The target is the SAV-6107-like HEPN domain-containing protein from Tessaracoccus.

Target sequence: MATTDPTPRPADRYVHAHRQAEQVALKVISASPRRFRGRHDVWELLGLVAPELGEWASFFGYLSTRVEVAAAGEHAIISAREADDLARDLERFCVDAARRVRRVGERGAS

Starting binder: PSREERIKKELRDFRIMLGSLIRKEDAKLGEGATEEDIVRFLRKVKRLVEETMKRIERILEEA

Modelled complex:
Amino acid sequence: MATTDPTPRPADRYVHAHRQAEQVALKVISASPRRFRGRHDVWELLGLVAPELGEWASFFGYLSTRVEVAAAGEHAIISAREADDLARDLERFCVDAARRVRRVGERGAS
Amino acid sequence: PSREERIKKELRDFRIMLGSLIRKEDAKLGEGATEEDIVRFLRKVKRLVEETMKRIERILEEA
């Protein structure tokens, strides 16, 4: 459940939303029968298994660095607007990711 | 905030994030970075530059 609670700092809300996006990405990756050799971060894997989510993968991969910086104490890099925007982006990503997982589960009928 | 202020923020954020990536790479160099480590670093920098450019381009297009 995405939070709209104004009590947490914007940086904390942002980090939490990105962590949720990672969990969604892992579900997409786990639903895929494809396997890849080598070390790949979750966003590289997402783009490989689901190219139609490639822009999402680039976006959240970029945000990984912002999340690391914010978590290390640079809270000012994240505004309240950015935290709100990410929460909305997460909802959209969840929809697209669910569509991908449903499509993978369908065989020959579509 | 004005277009100029928004672009300045994007550049400041870019500098901060690039610094984080460089610090991590310097630590790996101290441990004997592999060719794979170097390629991964360059891919992360490429991703950072590309997304920063997209964000700035959108700011310019909105005005």
């Amino acid at each position: 459940m995405a939070t709209t609670d104004p009590t947490p700092r914007p940086a904390d809300r942002y980090v939490h939303a990105h962590r949720q996006a990672e969990q969604v990405a892992l579900k997409v990756i786990s639903a895929s029968p494809r396997r890849f050799r080598g070390r790949h971060d979750v966003w590289e894997l997402l783009g490989l298994v689901a190219p139609e989510l490639g822009e999402w993968a680039s976006f959240f991969g970029y945000l990984s660095t912002r999340v690391e910086v914010a978590a290390a104490g640079e809270h000012a890099i994240i505004s309240a607007r950015e935290a709100d925007d990410l929460a909305r982006d997460l909802e959209r990503f969840c929809v697209d990711a669910a569509r991908r997982v449903r499509r993978v589960g369908e065989r020959g009928a579509s | 905030p004005s277009r100029e202020e928004r672009i300045k923020k994007e550049l400041r954020d870019f500098r901060i994030m690039l610094g984080s990536l460089i610090r991590k790479e310097d630590a790996k160099l101290g441990e004997g970075a592999t060719e794979e480590d170097i390629v991964r670093f360059l891919r992360k920098v490429k991703r950072l530059v590309e997304e920063t450019m997209k964000r700035i381009e959108r700011i310019l297009e909105e005005a």

Every structure and binding outcome here comes from prediction, and nothing has been measured.

Suppose we put methionine in place of Arg47, in the binder's second helix. What happens to predicted binding?

Result: Predicted binding increases. The starting binder has no reliable placement on the target, but now Met47 settles against the target's Ser58, Gly61 and Tyr62. A flexible, uncharged side chain probably suits this patch better than arginine. This design becomes the template, the best so far and the basis for further edits.

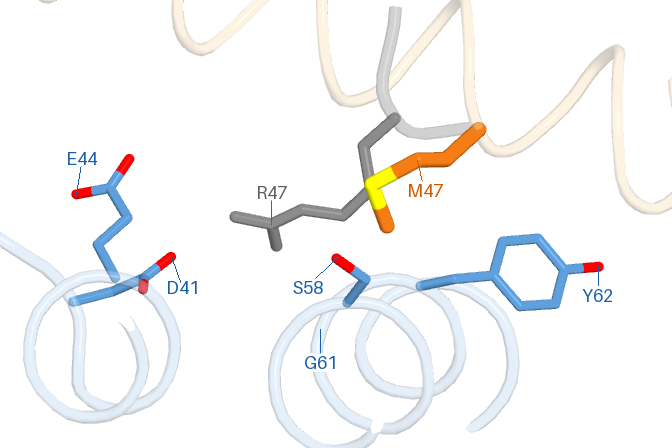
Methionine in place of Arg47 near Ser58, Gly61 and Tyr62, with the old side chain gray, the new one orange and target residues blue. Here and below, any dashes link polar atoms that lie close in one sampled model; the description keeps to bonds found in a majority of the models.

Leucine in place of Met17, arginine in place of Leu48 and isoleucine in place of Glu51 would together impair predicted recognition. True?

Result: True; predicted recognition suffers greatly. In the template, Met17 on the first helix rests against the target's Thr65, Arg66 and Ile77, while Leu48 and Glu51 touch its Tyr62. The variant cannot be placed reliably. A charge replacing nonpolar Leu48 may be costly, but the edits cannot be separated. All are dropped.

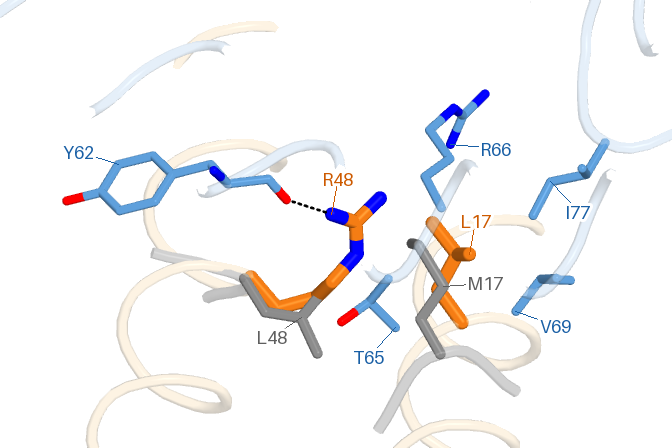
Leucine in place of Met17 and arginine in place of Leu48, with the target's Tyr62, Thr65, Arg66 and Ile77.

What is the impact of tyrosine in place of Glu51 on modelled binding strength?

Result: Modelled strength is essentially unaffected. Both side chains lie against the target's Tyr62, and the ring finds no additional partner. The template keeps Glu51.

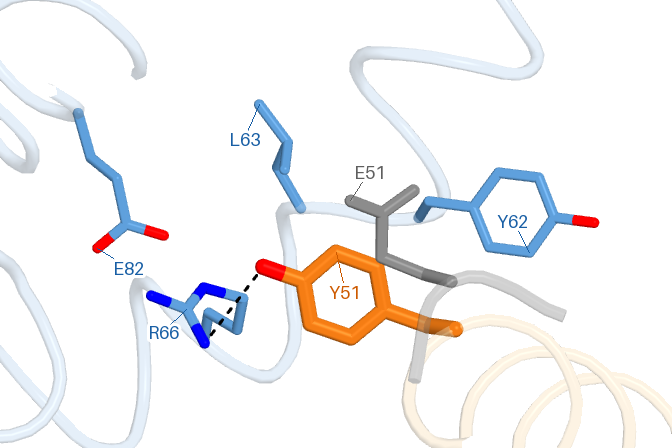
Tyrosine in place of Glu51, near the target's Tyr62 and Arg66.

With tyrosine in place of Ser20, is the binder predicted to hold more tightly or more loosely than the template?

Result: More tightly, by prediction. Ser20, on the first helix, only grazes the target's Val69, whereas tyrosine lies against both Glu68 and Val69. The ring seems to span a gap that serine leaves open. Tyr20 joins the template.

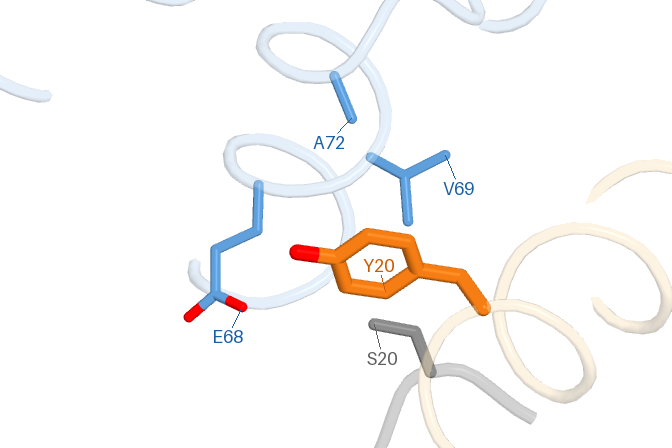
Tyrosine in place of Ser20, beside the target's Glu68 and Val69.

Suppose we introduce aspartate in place of Arg40, lysine in place of Arg43 and tyrosine in place of Glu51. What happens to predicted binding?

Result: Predicted binding increases greatly. On the second helix, Arg40 sits near the target's Arg39, positive against positive, and Asp40 turns this into a salt bridge. Lys43 pairs with the target's Glu44, where Arg43 has no lasting partner. Tyr51 reaches the target's Ser58 and Phe59 as well as Tyr62.

Elsewhere, binder Lys9 replaces Arg55 in pairing with the target's Glu82 and approaching its like-charged Arg66. Binder Asp13 also nears Glu82, and Ile16 leaves the target's Glu74. Better charge matching is a plausible cause, since Tyr51 alone did little earlier, but no edit can claim the gain. All three enter the template.

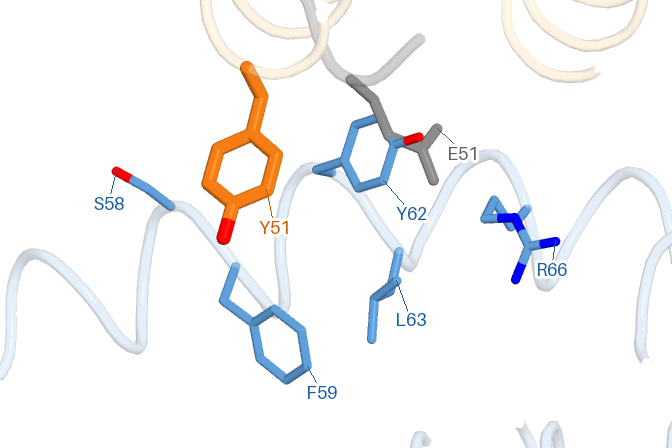
Tyrosine in place of Glu51, with the target's Ser58, Phe59 and Tyr62.

Aspartate in place of Glu10, tryptophan in place of Tyr20 and arginine in place of Leu48 would impair predicted recognition. True?

Result: True; predicted recognition falls sharply, and no dependable pose remains. In the template, Glu10 brushes the target's Tyr62, Leu48 rests on it, and Tyr20 hydrogen-bonds to the target's Glu68. Tryptophan is bulkier and lacks the hydroxyl. Arg48 again accompanies a lost pose, which is suggestive, though it is not isolated. The template stands.

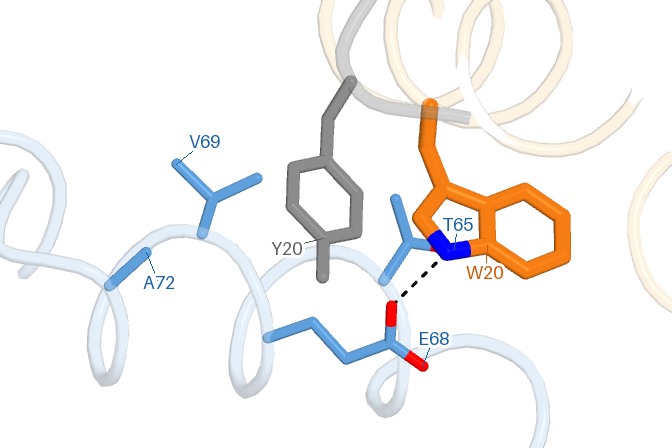
Tryptophan in place of Tyr20, near the target's Glu68 and Val69.

How do asparagine in place of Asp37 and phenylalanine in place of Tyr51 affect modelled binding strength?

Result: Modelled strength decreases. Neutral Asn37 loses the salt bridge to the target's Arg39, and binder Glu36 and Asp40 lose their bonds to it too. Phe51 keeps the same partners as tyrosine, though binder Leu48 leaves the target's Tyr62. Binder Lys9 and Met17 gain contacts with the target's Ile77, while Arg6 nears its like-charged Arg81. The disrupted acidic cluster is the likelier cause, although the missing hydroxyl may contribute. Neither edit is kept.

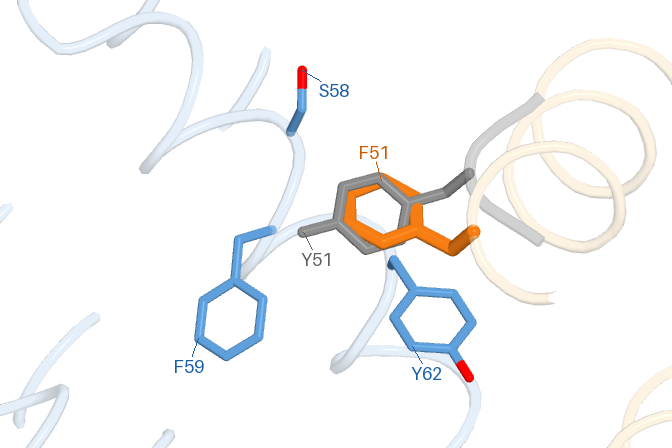
Phenylalanine in place of Tyr51, with the target's Ser58, Phe59 and Tyr62.

With aspartate in place of Glu10, phenylalanine in place of Tyr51 and tyrosine in place of Arg55, is predicted binding tighter or looser?

Result: Much looser, by prediction. Positions 10 and 55 both lose touch with the target's Tyr62, and Phe51 retains Phe59 and Tyr62 but not Ser58. Binder Glu36 gains a salt bridge to the target's Arg39. Thinner packing around Tyr62 may explain the drop, and the template is unchanged.

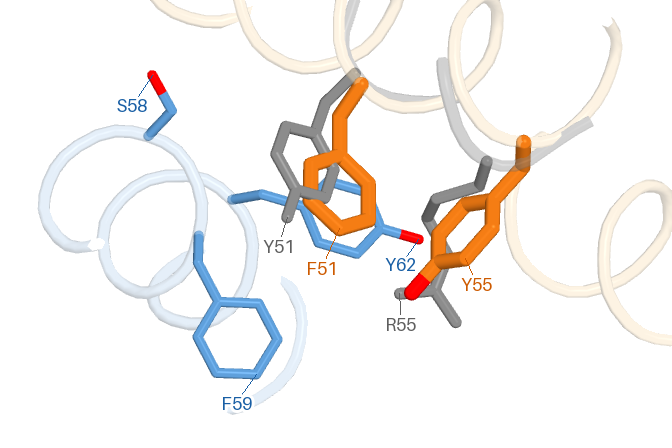
Phenylalanine in place of Tyr51 and tyrosine in place of Arg55, with the target's Ser58, Phe59 and Tyr62.

Suppose we put threonine in place of Ser2 and methionine in place of Lys54. What happens to predicted binding?

Result: Predicted binding increases. Position 2, in a loop, makes no lasting contact either way. Lys54 makes none either, but Met54 rests on the target's Tyr62, and binder Glu50 now hydrogen-bonds to that tyrosine. Binder Ile16 regains the target's Glu74 and Glu36 pairs with its Arg39, while Lys9 and Asp13 leave Glu82 and Met17 leaves Tyr62. Methionine against an aromatic ring is the likelier contributor, though it is not tested alone. Both edits enter the template.

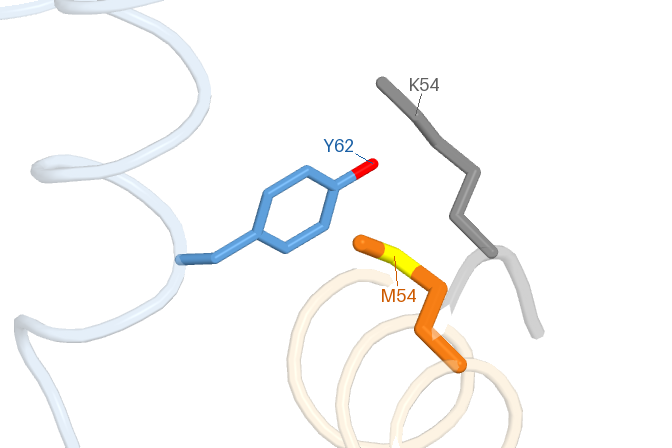
Methionine in place of Lys54, beside the target's Tyr62.

Lysine in place of Arg3 would impair predicted recognition. True?

Result: Not true; predicted recognition stays steady. This position begins the first helix, away from the target, and keeps its positive charge. Arg3 stays.

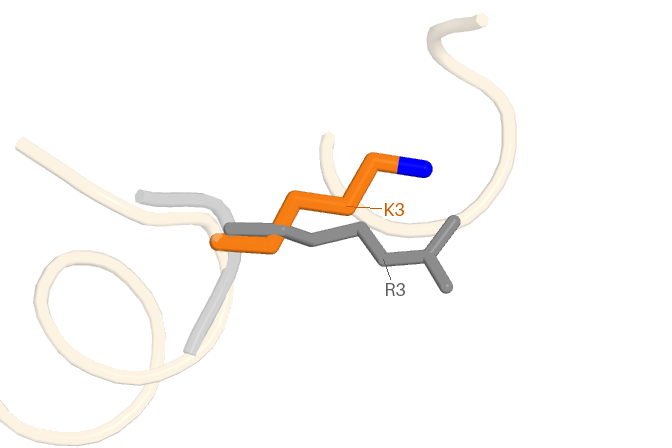
Lysine in place of Arg3, with no target residue close enough to draw.

What does lysine in place of Arg12 do to modelled binding strength?

Result: Modelled strength hardly moves. Neither basic side chain engages the target consistently from this spot on the first helix. The template keeps Arg12.

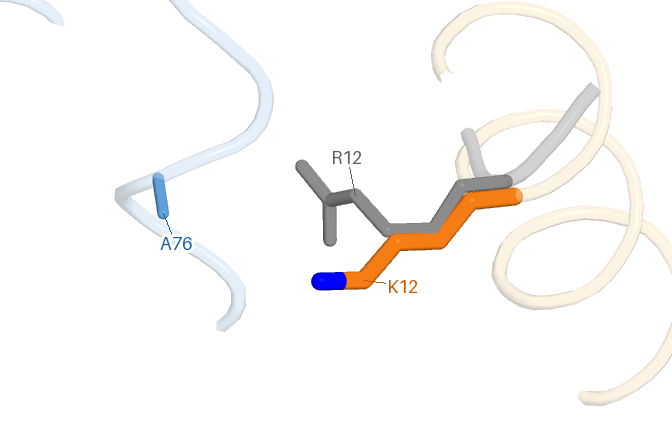
Lysine in place of Arg12, with the target's Ala76.

With alanine in place of Glu4 and phenylalanine in place of Glu25, is the binder expected to hold more tightly or more loosely?

Result: Neither; it is expected to bind about as well. Two negative charges leave the first helix, but no old or new side chain engages the target. The edits are set aside.

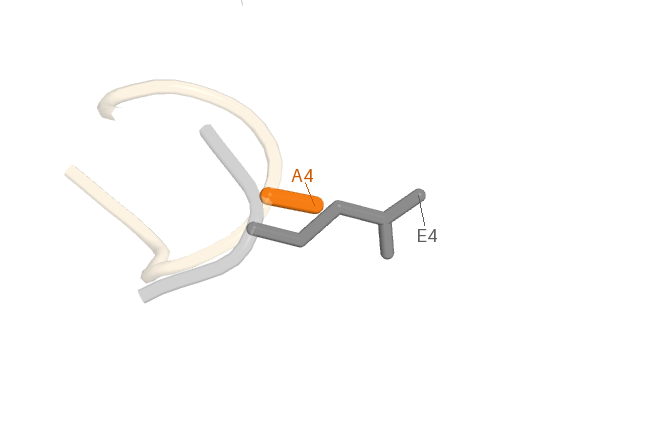
Alanine in place of Glu4, with no target residue in range.

Suppose we introduce lysine in place of Glu31. What happens to predicted binding?

Result: Predicted binding stays put. Reversing this first-helix charge makes no lasting target contact and breaks none, so Glu31 remains.

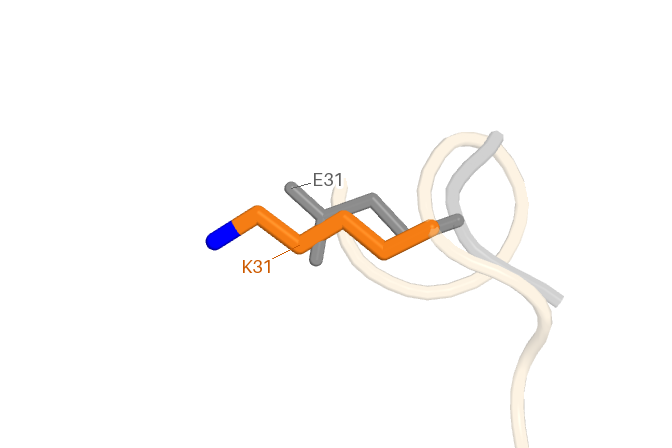
Lysine in place of Glu31, with no target residue near enough to show.

Alanine in place of Glu4, lysine in place of Arg12 and valine in place of Ile38 would impair predicted recognition. True?

Result: Not true; predicted recognition holds steady. Position 38, on the second helix, has no regular target partner before or after shortening, and neither do the other two. None is adopted.

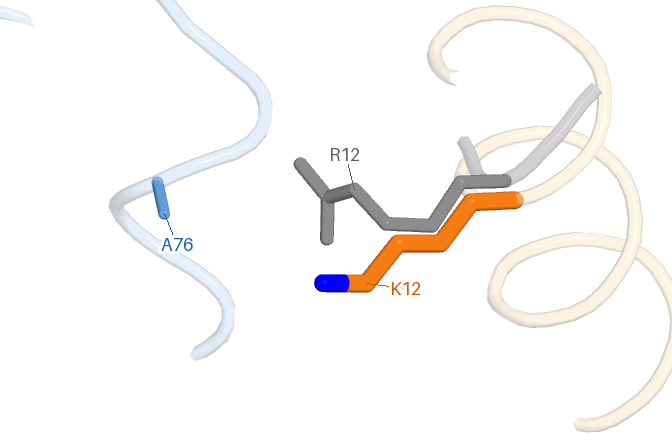
Lysine in place of Arg12, shown with the target's Ala76.

How do phenylalanine in place of Glu25, lysine in place of Ala27 and lysine in place of Gly30 affect modelled binding strength?

Result: Modelled strength is about the same. These first-helix positions stay out of contact. Binder Tyr51 gains a hydrogen bond to the target's Arg66, without evident benefit, and the template stands.

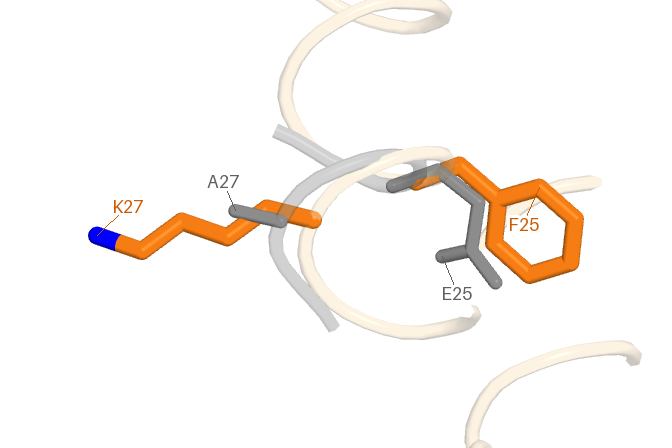
Phenylalanine in place of Glu25 and lysine in place of Ala27, with no target residue in range.

With alanine in place of Gly19 and isoleucine in place of Val49, is predicted binding tighter or looser?

Result: Neither; the prediction is much the same. Each edit adds a carbon, one on each helix, without bringing either position into steady contact with the target. Neither is retained.

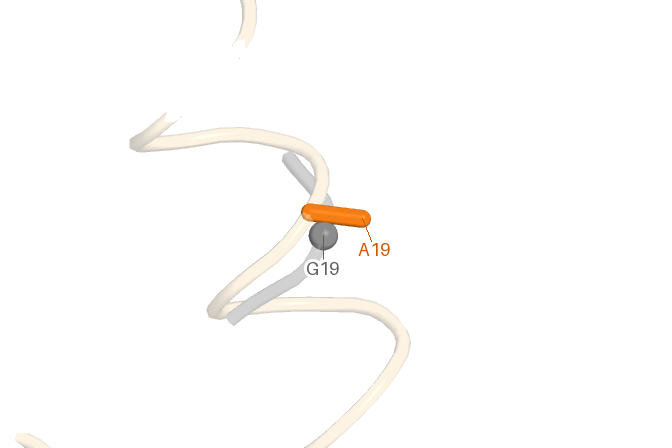
Alanine in place of Gly19, with no target residue close enough to draw.

Suppose we put leucine in place of Tyr20. What happens to predicted binding?

Result: Predicted binding decreases sharply, and the binder can no longer be placed reliably. Tyr20 hydrogen-bonds to the target's Glu68 and lies against Glu68 and Val69. Leucine has neither the flat ring nor the hydroxyl. Serine also does worse here, as does the variant containing tryptophan, so tyrosine's shape and polar tip probably matter together. Tyr20 stays.

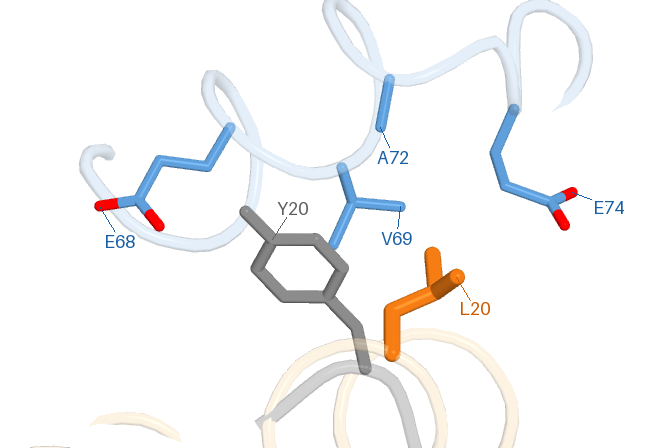
Leucine in place of Tyr20, laid onto the template's pose, near the target's Glu68 and Val69.

Glycine in place of Met47 would impair predicted recognition. True?

Result: True; predicted recognition is badly impaired. Met47 covers the target's Gly61 and Tyr62, while glycine only skims Tyr62. Losing the side chain probably leaves a hollow, and glycine may also loosen the helix. Met47 stays.

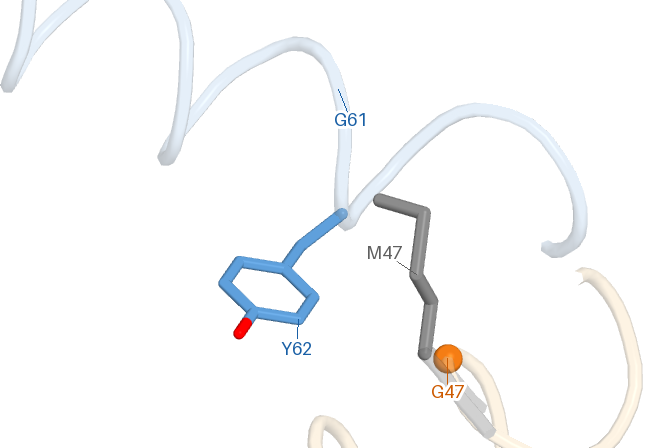
Glycine in place of Met47, opposite the target's Gly61 and Tyr62.

What is the impact of histidine in place of Ile16 on modelled binding strength?

Result: Modelled strength drops steeply. From the first helix, Ile16 presses against Glu74 in a target loop, whereas histidine only brushes Glu74 and Ile77. A branched, nonpolar side chain seems to fit better than a polar ring, despite the nearby acid. Ile16 stays.

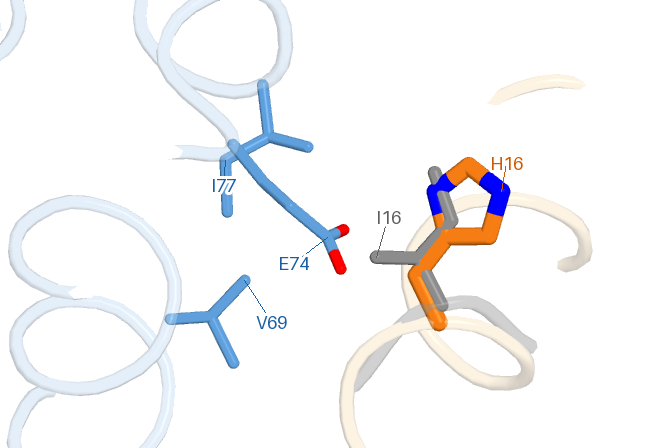
Histidine in place of Ile16, near the target's Glu74 and Ile77.

The best design overall is the template from round nine, predicted to bind far better than the start and with a confidently modelled interface. It carries Thr2, Tyr20, Asp40, Lys43, Met47, Tyr51 and Met54.

Final binder: PTREERIKKELRDFRIMLGYLIRKEDAKLGEGATEEDIVDFLKKVKMLVEYTMMRIERILEEA

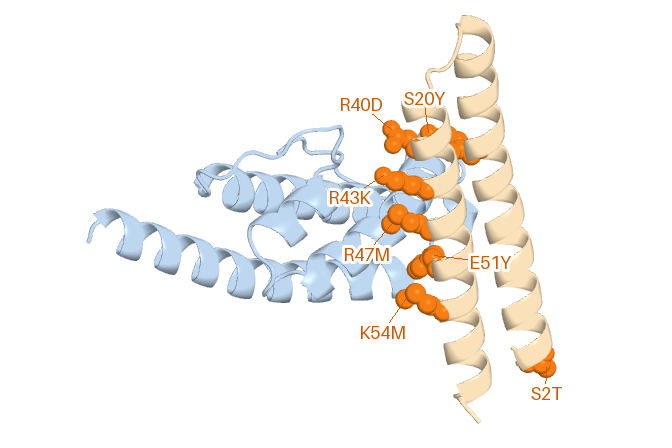
The final complex, with the target pale blue, the binder pale orange and side chains that differ from the start as orange spheres.

The predictions favor surrounding the target's Tyr62 with the binder's second helix, using methionine at 47, supported by Glu50, Tyr51 and Met54. On the first helix, they favor tyrosine at 20 against the target's Glu68 and Val69, and isoleucine at 16 against its Glu74. Binder Met17 and Leu21 add packing along the target's Thr65, Arg66 and Val69. Single edits give the clearest support for positions 16, 20 and 47.

The predictions also favor acidic side chains at binder positions 36, 37 and 40 around the target's Arg39, although that evidence comes from combined edits. Binder Lys24 and Arg55 complement the target's Glu68 and Glu82.

They disfavor glycine or arginine at 47, serine or leucine at 20, and histidine at 16. Arg48, Trp20, Asn37, Phe51 and Asp10 are among the edits seen only in poorer combinations, so they warrant caution. Edits that neither make nor break a target contact generally leave predicted binding where it is.